The target, a bacterial CoA-binding protein: MGAKGPQTRIAVVGASTNPEKYGNIIVNNLKSKGYTVYPVNPKAKEIAGLRVYPSLAEVPRPVDVVNVVTPPPVSLKVLEEADRLGFPLIWFQEGSFDDKVLELLEKTRIEGIVEACIMVVTSWEGLPD

The starting nanobody: DVQLVESGGGVVQPGGSLRLSCVASGYTSRIQIMGWYRQAPGKEREKVAHIVRKVLLVYADSAKGRFTISRDESKNTVYLQMNSLRPEDTAAYYCRAYELSPRKGYWGQGTLVTVSS

This is the structural model for those sequences.
Amino acid sequence: MGAKGPQTRIAVVGASTNPEKYGNIIVNNLKSKGYTVYPVNPKAKEIAGLRVYPSLAEVPRPVDVVNVVTPPPVSLKVLEEADRLGFPLIWFQEGSFDDKVLELLEKTRIEGIVEACIMVVTSWEGLPD
Amino acid sequence: DVQLVESGGGVVQPGGSLRLSCVASGYTSRIQIMGWYRQAPGKEREKVAHIVRKVLLVYADSAKGRFTISRDESKNTVYLQMNSLRPEDTAAYYCRAYELSPRKGYWGQGTLVTVSS
Repeated sequence: MGAKGPQTRIAVVGASTNPEKYGNIIVNNLKSKGYTVYPVNPKAKEIAGLRVYPSLAEVPRPVDVVNVVTPPPVSLKVLEEADRLGFPLIWFQEGSFDDKVLELLEKTRIEGIVEACIMVVTSWEGLPD
Repeated sequence: DVQLVESGGGVVQPGGSLRLSCVASGYTSRIQIMGWYRQAPGKEREKVAHIVRKVLLVYADSAKGRFTISRDESKNTVYLQMNSLRPEDTAAYYCRAYELSPRKGYWGQGTLVTVSS
């Protein structure tokens, strides 16, 4: 075991070239923290200086976390794809899930997080108490 | 309720290594985050590291490159591998666990680490 563990690999579905969108803010935030980030967007080529993948199927493996910042109907399709492809952990940002997404998540083997923003819990200051 | 029990503390020479363990028991299914804090004599308690699930690791600047946090969710256990220990690492080390919804934290009783020649 070296001084550091393996680099955590995070796919960001709903990544955006628009710096005012959370899909851009999240990619930049996670990159600045030293995580390996795979932005996913069907049309963009580059986000935050990182290569963009057109779908989850094309993202290099392994992926430790699939972070989703899309509207709930899109998120439902992302969840179906993640389940089919066998991703181990999916993390829905605020506004990216609804009861249908949660209901489907319970029927999959994928572990899910919906209780917090990934940017907050990975910041040093983000854990109160 | 959740109980946290730390182990693995002790006395070690500078440059040495220790591995701390913390086992969670009770109603543990809602714990998303586990971590380590320390309190040196005369100082305030400070964060050392935390881990979200078993994959997202966050370290204090003082721990980077020397300490490694890991988690075995099947054993409800978090570990802190401490290498290249220095006298300034002498402290009581405390395990912490967090539920995120609702937000609720738990503390262990601590394990003492002494680094001296």

The site combined a hydrophobic patch of target strands and helices (including Ile10, Tyr35, Val65, Trp91, Ile118 and Val121) with the target's tail, Trp124 to Asp129. The nanobody's CDR2 covered the patch, while CDR3 and the framework met the tail. Numbering is sequential along each chain, not an antibody scheme. All structures and binding outcomes here were computed, not measured. Each round was compared with the parent sequence, meaning the best design so far.

Round 1 tried V55F in CDR2, where Val55 made a backbone hydrogen bond to target Thr8 and rested against target Asp64. Predicted affinity came out about level, so the parent sequence stayed. Phe55 kept both contacts and reached target Leu89, but the extra packing brought no evident benefit in this background.

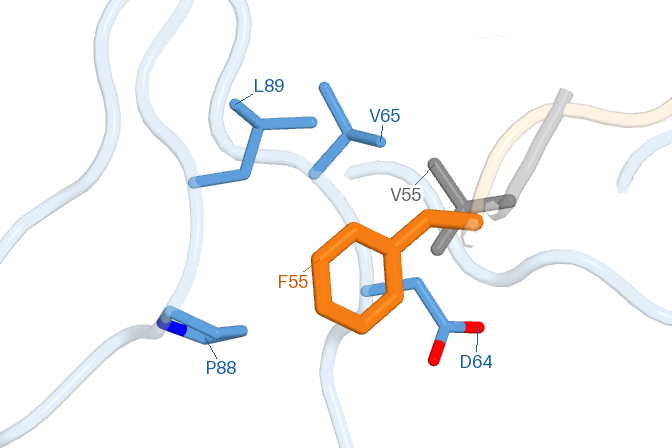
V55F, with the old side chain gray, the new one orange, and target Asp64, Val65, Pro88 and Leu89 blue. Dashes in these pictures mark polar contacts in a single prediction; the text counts only contacts that most of the models share.

Round 2 combined Y59S in CDR2 with R96E and R103K in CDR3. Tyr59 grazed target Trp124, Arg96 formed a salt bridge with target Asp129, and Arg103 lay against target Pro128. Predicted engagement faded, and the variant was dropped. It could not be placed reliably on the target. Putting a negative charge beside Asp129 was a plausible cause, though none of the mutations was tested alone.

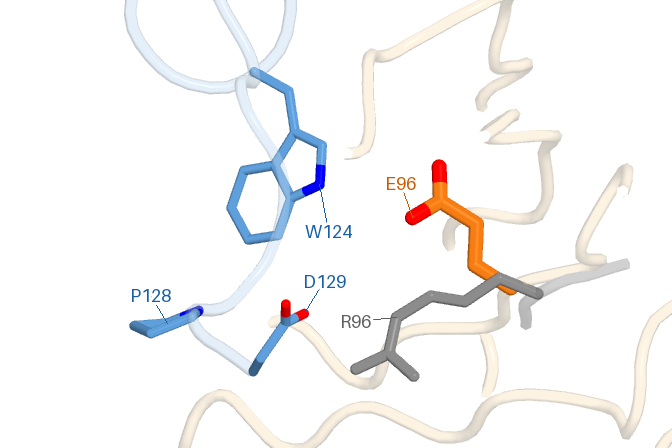
R96E with target Trp124, Pro128 and Asp129.

Round 3 made L57E in CDR2, where Leu57 held target Tyr35 through a backbone hydrogen bond. With this mutation, modelled binding stayed about put, and the parent sequence was retained. Glu57 kept that bond and added one to target Thr8. A new hydrogen bond often only repays the cost of shedding water, which may have happened here.

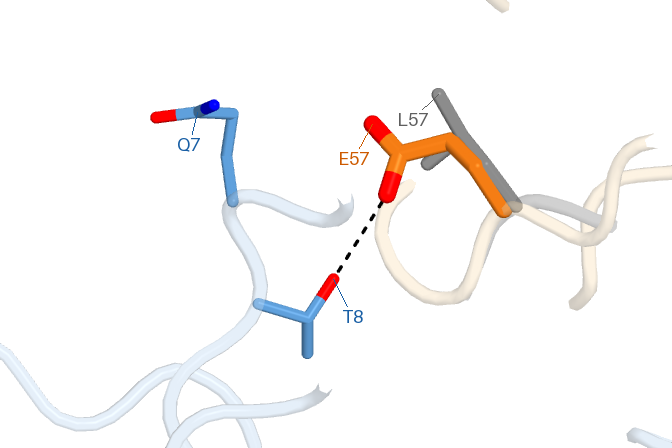
L57E near target Gln7 and Thr8.

Round 4 brought together V58H in CDR2 and Y98R and R103Q in CDR3. Val58 sat against target Thr122 and Trp124. Tyr98 touched target Leu127 and Pro128 and hydrogen-bonded to the proline's backbone, while Arg103 leaned on the same proline. According to the prediction, the variant bound worse than the parent sequence, and it was discarded. No dependable binding mode emerged. More polar side chains at 58 and 98 may have suited those nonpolar neighbours poorly.

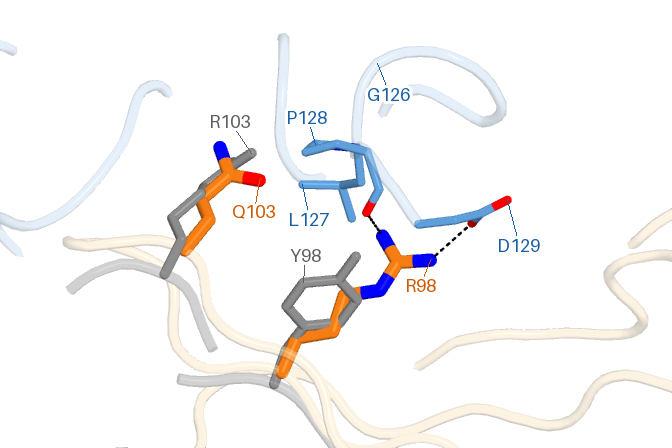
Y98R and R103Q beside target Gly126 through Asp129.

Round 5 tested Q32L in CDR1 with L57V and Y98L. Gln32 only brushed target Ile113 and Glu115, Leu57 had its backbone bond to target Tyr35, and Tyr98 contacted target Leu127 and Pro128. The result was a gain in predicted affinity, and this became the parent sequence. Leu32 settled against Ile113, Val57 preserved the backbone bond, and Leu98 kept Leu127 while giving up Pro128. The hydrophobic contact at 32 could explain the gain, but the credit belonged to the set.

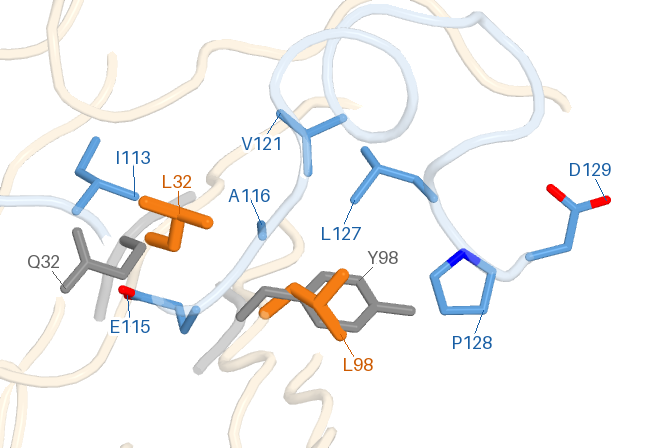
Y98L and Q32L with target residues including Ile113, Glu115, Leu127 and Pro128.

Round 6 made L32E, replacing the leucine that rested on target Ile113. The variant's computed engagement weakened, so leucine stayed. Glu32 hardly reached Ile113, suggesting that this spot preferred a nonpolar partner. Nearby target Glu115 may also have repelled the carboxylate.

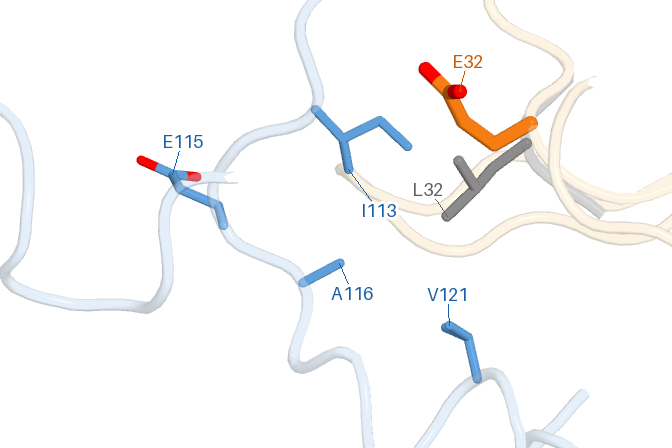
L32E with target Ile113, Glu115, Ala116 and Val121.

Round 7 combined I33F in CDR1 with V58F and R96E. Ile33 touched target Val121 and Leu127, Val58 touched target Thr122 and Trp124, and Arg96 now hydrogen-bonded to the backbone of target Pro128. With these mutations, predicted binding went sharply down, and none was kept. The complex was too uncertain to read contacts from. Two bulky rings may have crowded the interface, and Glu96 could not donate arginine's hydrogen bond, but the effects were inseparable.

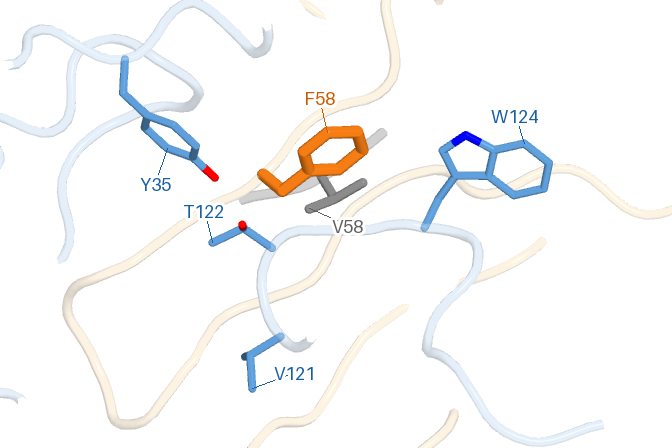
V58F with target Tyr35, Val121, Thr122 and Trp124.

Round 8 tried L56F in CDR2. Leu56 nestled among target Thr8, Ile10, Tyr35, Trp91, Ile118 and Thr122. The prediction had this variant binding better than the parent sequence, which it replaced. Phe56 kept those neighbours and added target Val65, probably because the larger ring filled the hydrophobic pocket more fully.

Elsewhere, binder Lys47 gained a hydrogen bond to the backbone of target Leu127, and binder His50 closed against target Trp124 and Gly126. Binder Val55 lost target Asp64, and binder Val57 lost its bond to target Tyr35.

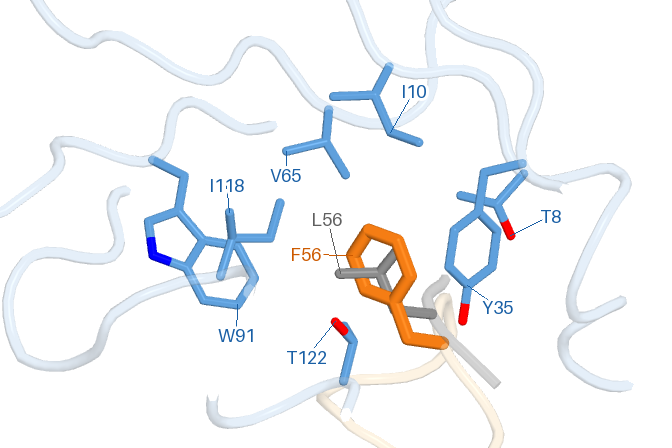
L56F among target Thr8, Ile10, Tyr35, Val65, Trp91, Ile118 and Thr122.

Round 9 made K54R and F56Y in CDR2, plus S101N in CDR3. Phe56 occupied the pocket, while Lys54 and Ser101 only skimmed target Ala3 and Glu115, respectively. Predicted affinity took a large loss, and the parent sequence stood. The variant had no trustworthy placement. Burying tyrosine's hydroxyl in a largely nonpolar pocket was a reasonable suspect, though an unproven one.

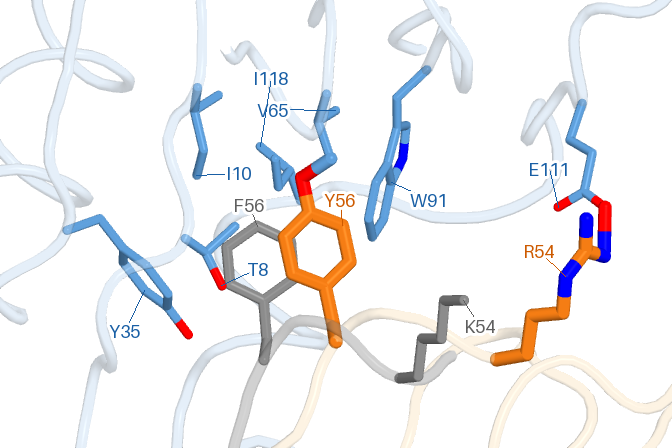
F56Y and K54R with target residues including Ile10, Tyr35, Trp91 and Glu111.

Round 10 grouped L32P and G35A in CDR1 with Y59F. Leu32 lay on target Ile113, while binder Gly35 and Tyr59 grazed target Leu127 and Trp124, respectively. Modelled engagement declined, so the set was dropped. Pro32 had no stable target contact, and Ala35 and Phe59 remained marginal. Binder Tyr37, Lys47 and His50 lost contacts with the target's tail, although binder Arg53, Arg96 and Ser101 gained others. Losing leucine's packing, or constraining the loop with proline, may have been responsible.

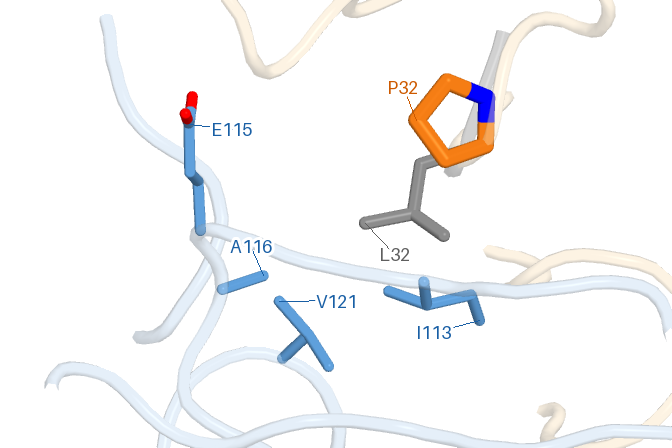
L32P near target Ile113, Glu115, Ala116 and Val121.

Round 11 tested K54R alone, changing the lysine that skimmed target Ala3. Predicted binding stayed roughly where it was, and lysine was retained. Arg54 formed a salt bridge with target Glu111, perhaps too exposed to water to contribute much. This pointed to F56Y, S101N or the combination as the trouble in round 9.

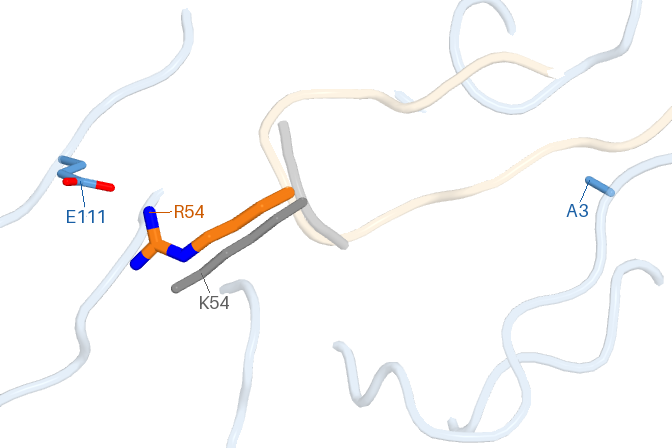
K54R with target Ala3 and Glu111.

Round 12 combined L32A with L98I and L100K in CDR3. The leucines at 32, 98 and 100 contacted target Ile113, Leu127 and Ala116, respectively. The variant was predicted to bind far worse than the parent sequence and was rejected. Its position on the target was unresolved. Shortening one leucine, rebranching another and replacing the third with a charge plausibly disrupted several hydrophobic contacts at once.

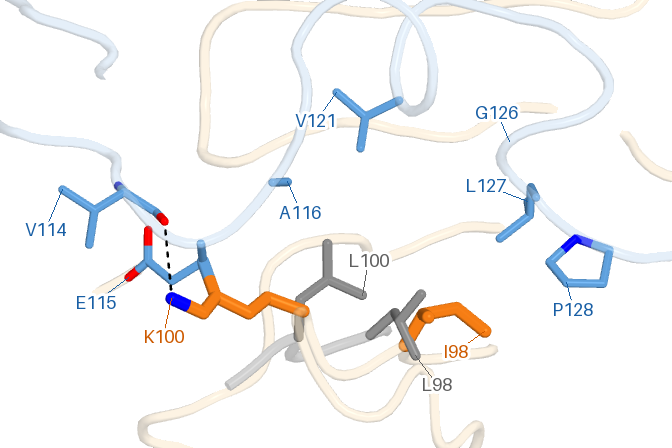
L100K and L98I with target residues including Ala116, Val121 and Leu127.

Round 13 made I33V, trimming a carbon from the side chain that touched target Val121 and Leu127. That meant a loss in predicted affinity, so isoleucine stayed. Val33 reached only Leu127. Binder Tyr37, Lys47 and His50 also lost contacts with the tail, and new ones from binder Arg96, Leu98 and Ser101 apparently did not compensate. Valine seemed too short to span both target residues.

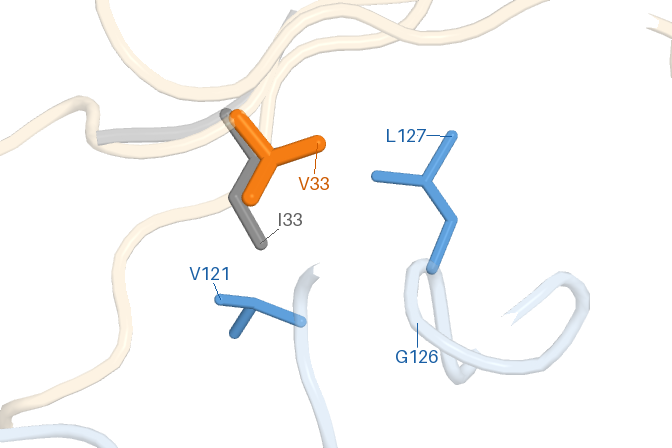
I33V with target Val121, Gly126 and Leu127.

Round 14 returned to V55F. Val55 still had its backbone bond to target Thr8 but now leaned on target Val65. Predicted engagement strengthened greatly, and the variant became the parent sequence. Phe55 kept the bond and spread across target Thr8, Asp64, Val65 and Leu89. Binder His50 gained a hydrogen bond to the backbone of target Ser123, and binder Val57 recovered its bond to target Tyr35.

The same mutation had been neutral in round 1. Neighbouring Phe56 may have positioned the loop to make use of the ring, although the round 5 mutations also separated the two backgrounds.

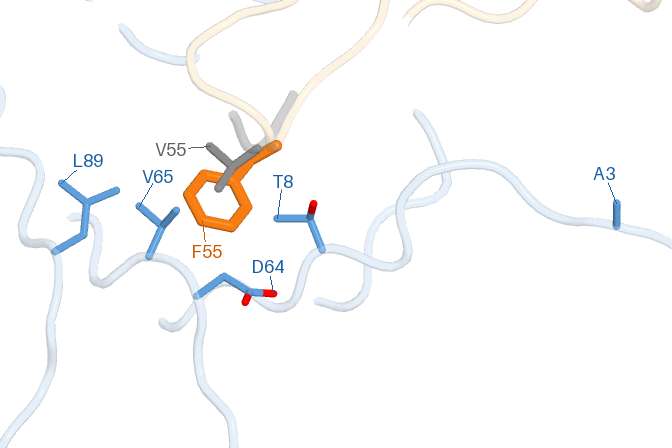
V55F with target Ala3, Thr8, Asp64, Val65 and Leu89.

Round 15 tried R53T in CDR2, where Arg53 formed a salt bridge with target Glu111. Computed binding held about steady, and the parent sequence was kept. Thr53 only brushed target Trp91 and Ile113, and binder Val57 lost its bond to target Tyr35. However, binder Arg30 took over the Glu111 salt bridge and leaned on Ile113, which may have offset the losses.

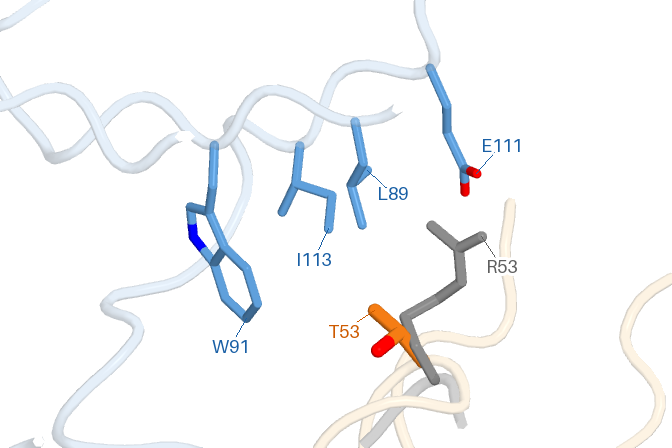
R53T with target Leu89, Trp91, Glu111 and Ile113.

The best design came from round 14. It carried Q32L, V55F, L56F, L57V and Y98L, had a confidently modelled interface, and was predicted to bind far better than the start.

Its sequence: DVQLVESGGGVVQPGGSLRLSCVASGYTSRILIMGWYRQAPGKEREKVAHIVRKFFVVYADSAKGRFTISRDESKNTVYLQMNSLRPEDTAAYYCRALELSPRKGYWGQGTLVTVSS

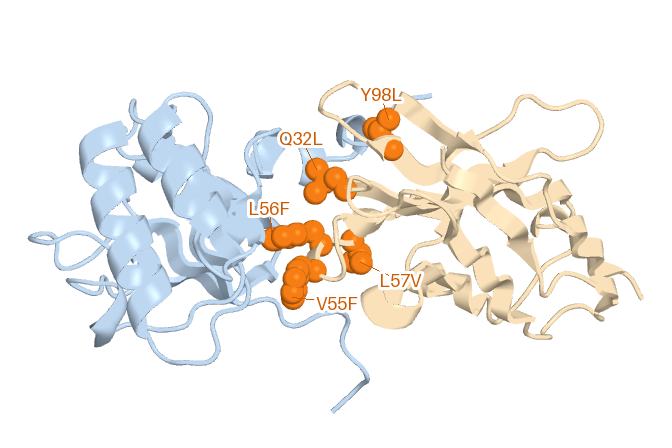
The final complex, with the target pale blue, the binder pale orange and the side chains that differ from the start as orange spheres.

Overall, the predictions favored well-fitted hydrophobic side chains. On the binder, that meant phenylalanine at 56 in the target's Ile10, Tyr35 and Ile118 pocket and, in that background, another at 55 reaching target Leu89. They also favored Leu32 against target Ile113 and Ile33 spanning target Val121 and Leu127. Binder Tyr37, Lys47 and His50 held the target's tail but were never varied. Keeping binder Val58, Arg96, Leu98 and Leu100 looked sensible, though that evidence came from combined mutations. Position 57, which bonded through its backbone, was more tolerant, as were 53 and 54.

The predictions argued against an acid at 32 or a shorter side chain at 33. Less directly, they disfavored an acid at 96, rings at 33 and 58, a hydroxyl at 56, and charges at 98 and 100. Extra polar contacts from 54 or 57 did little for predicted affinity.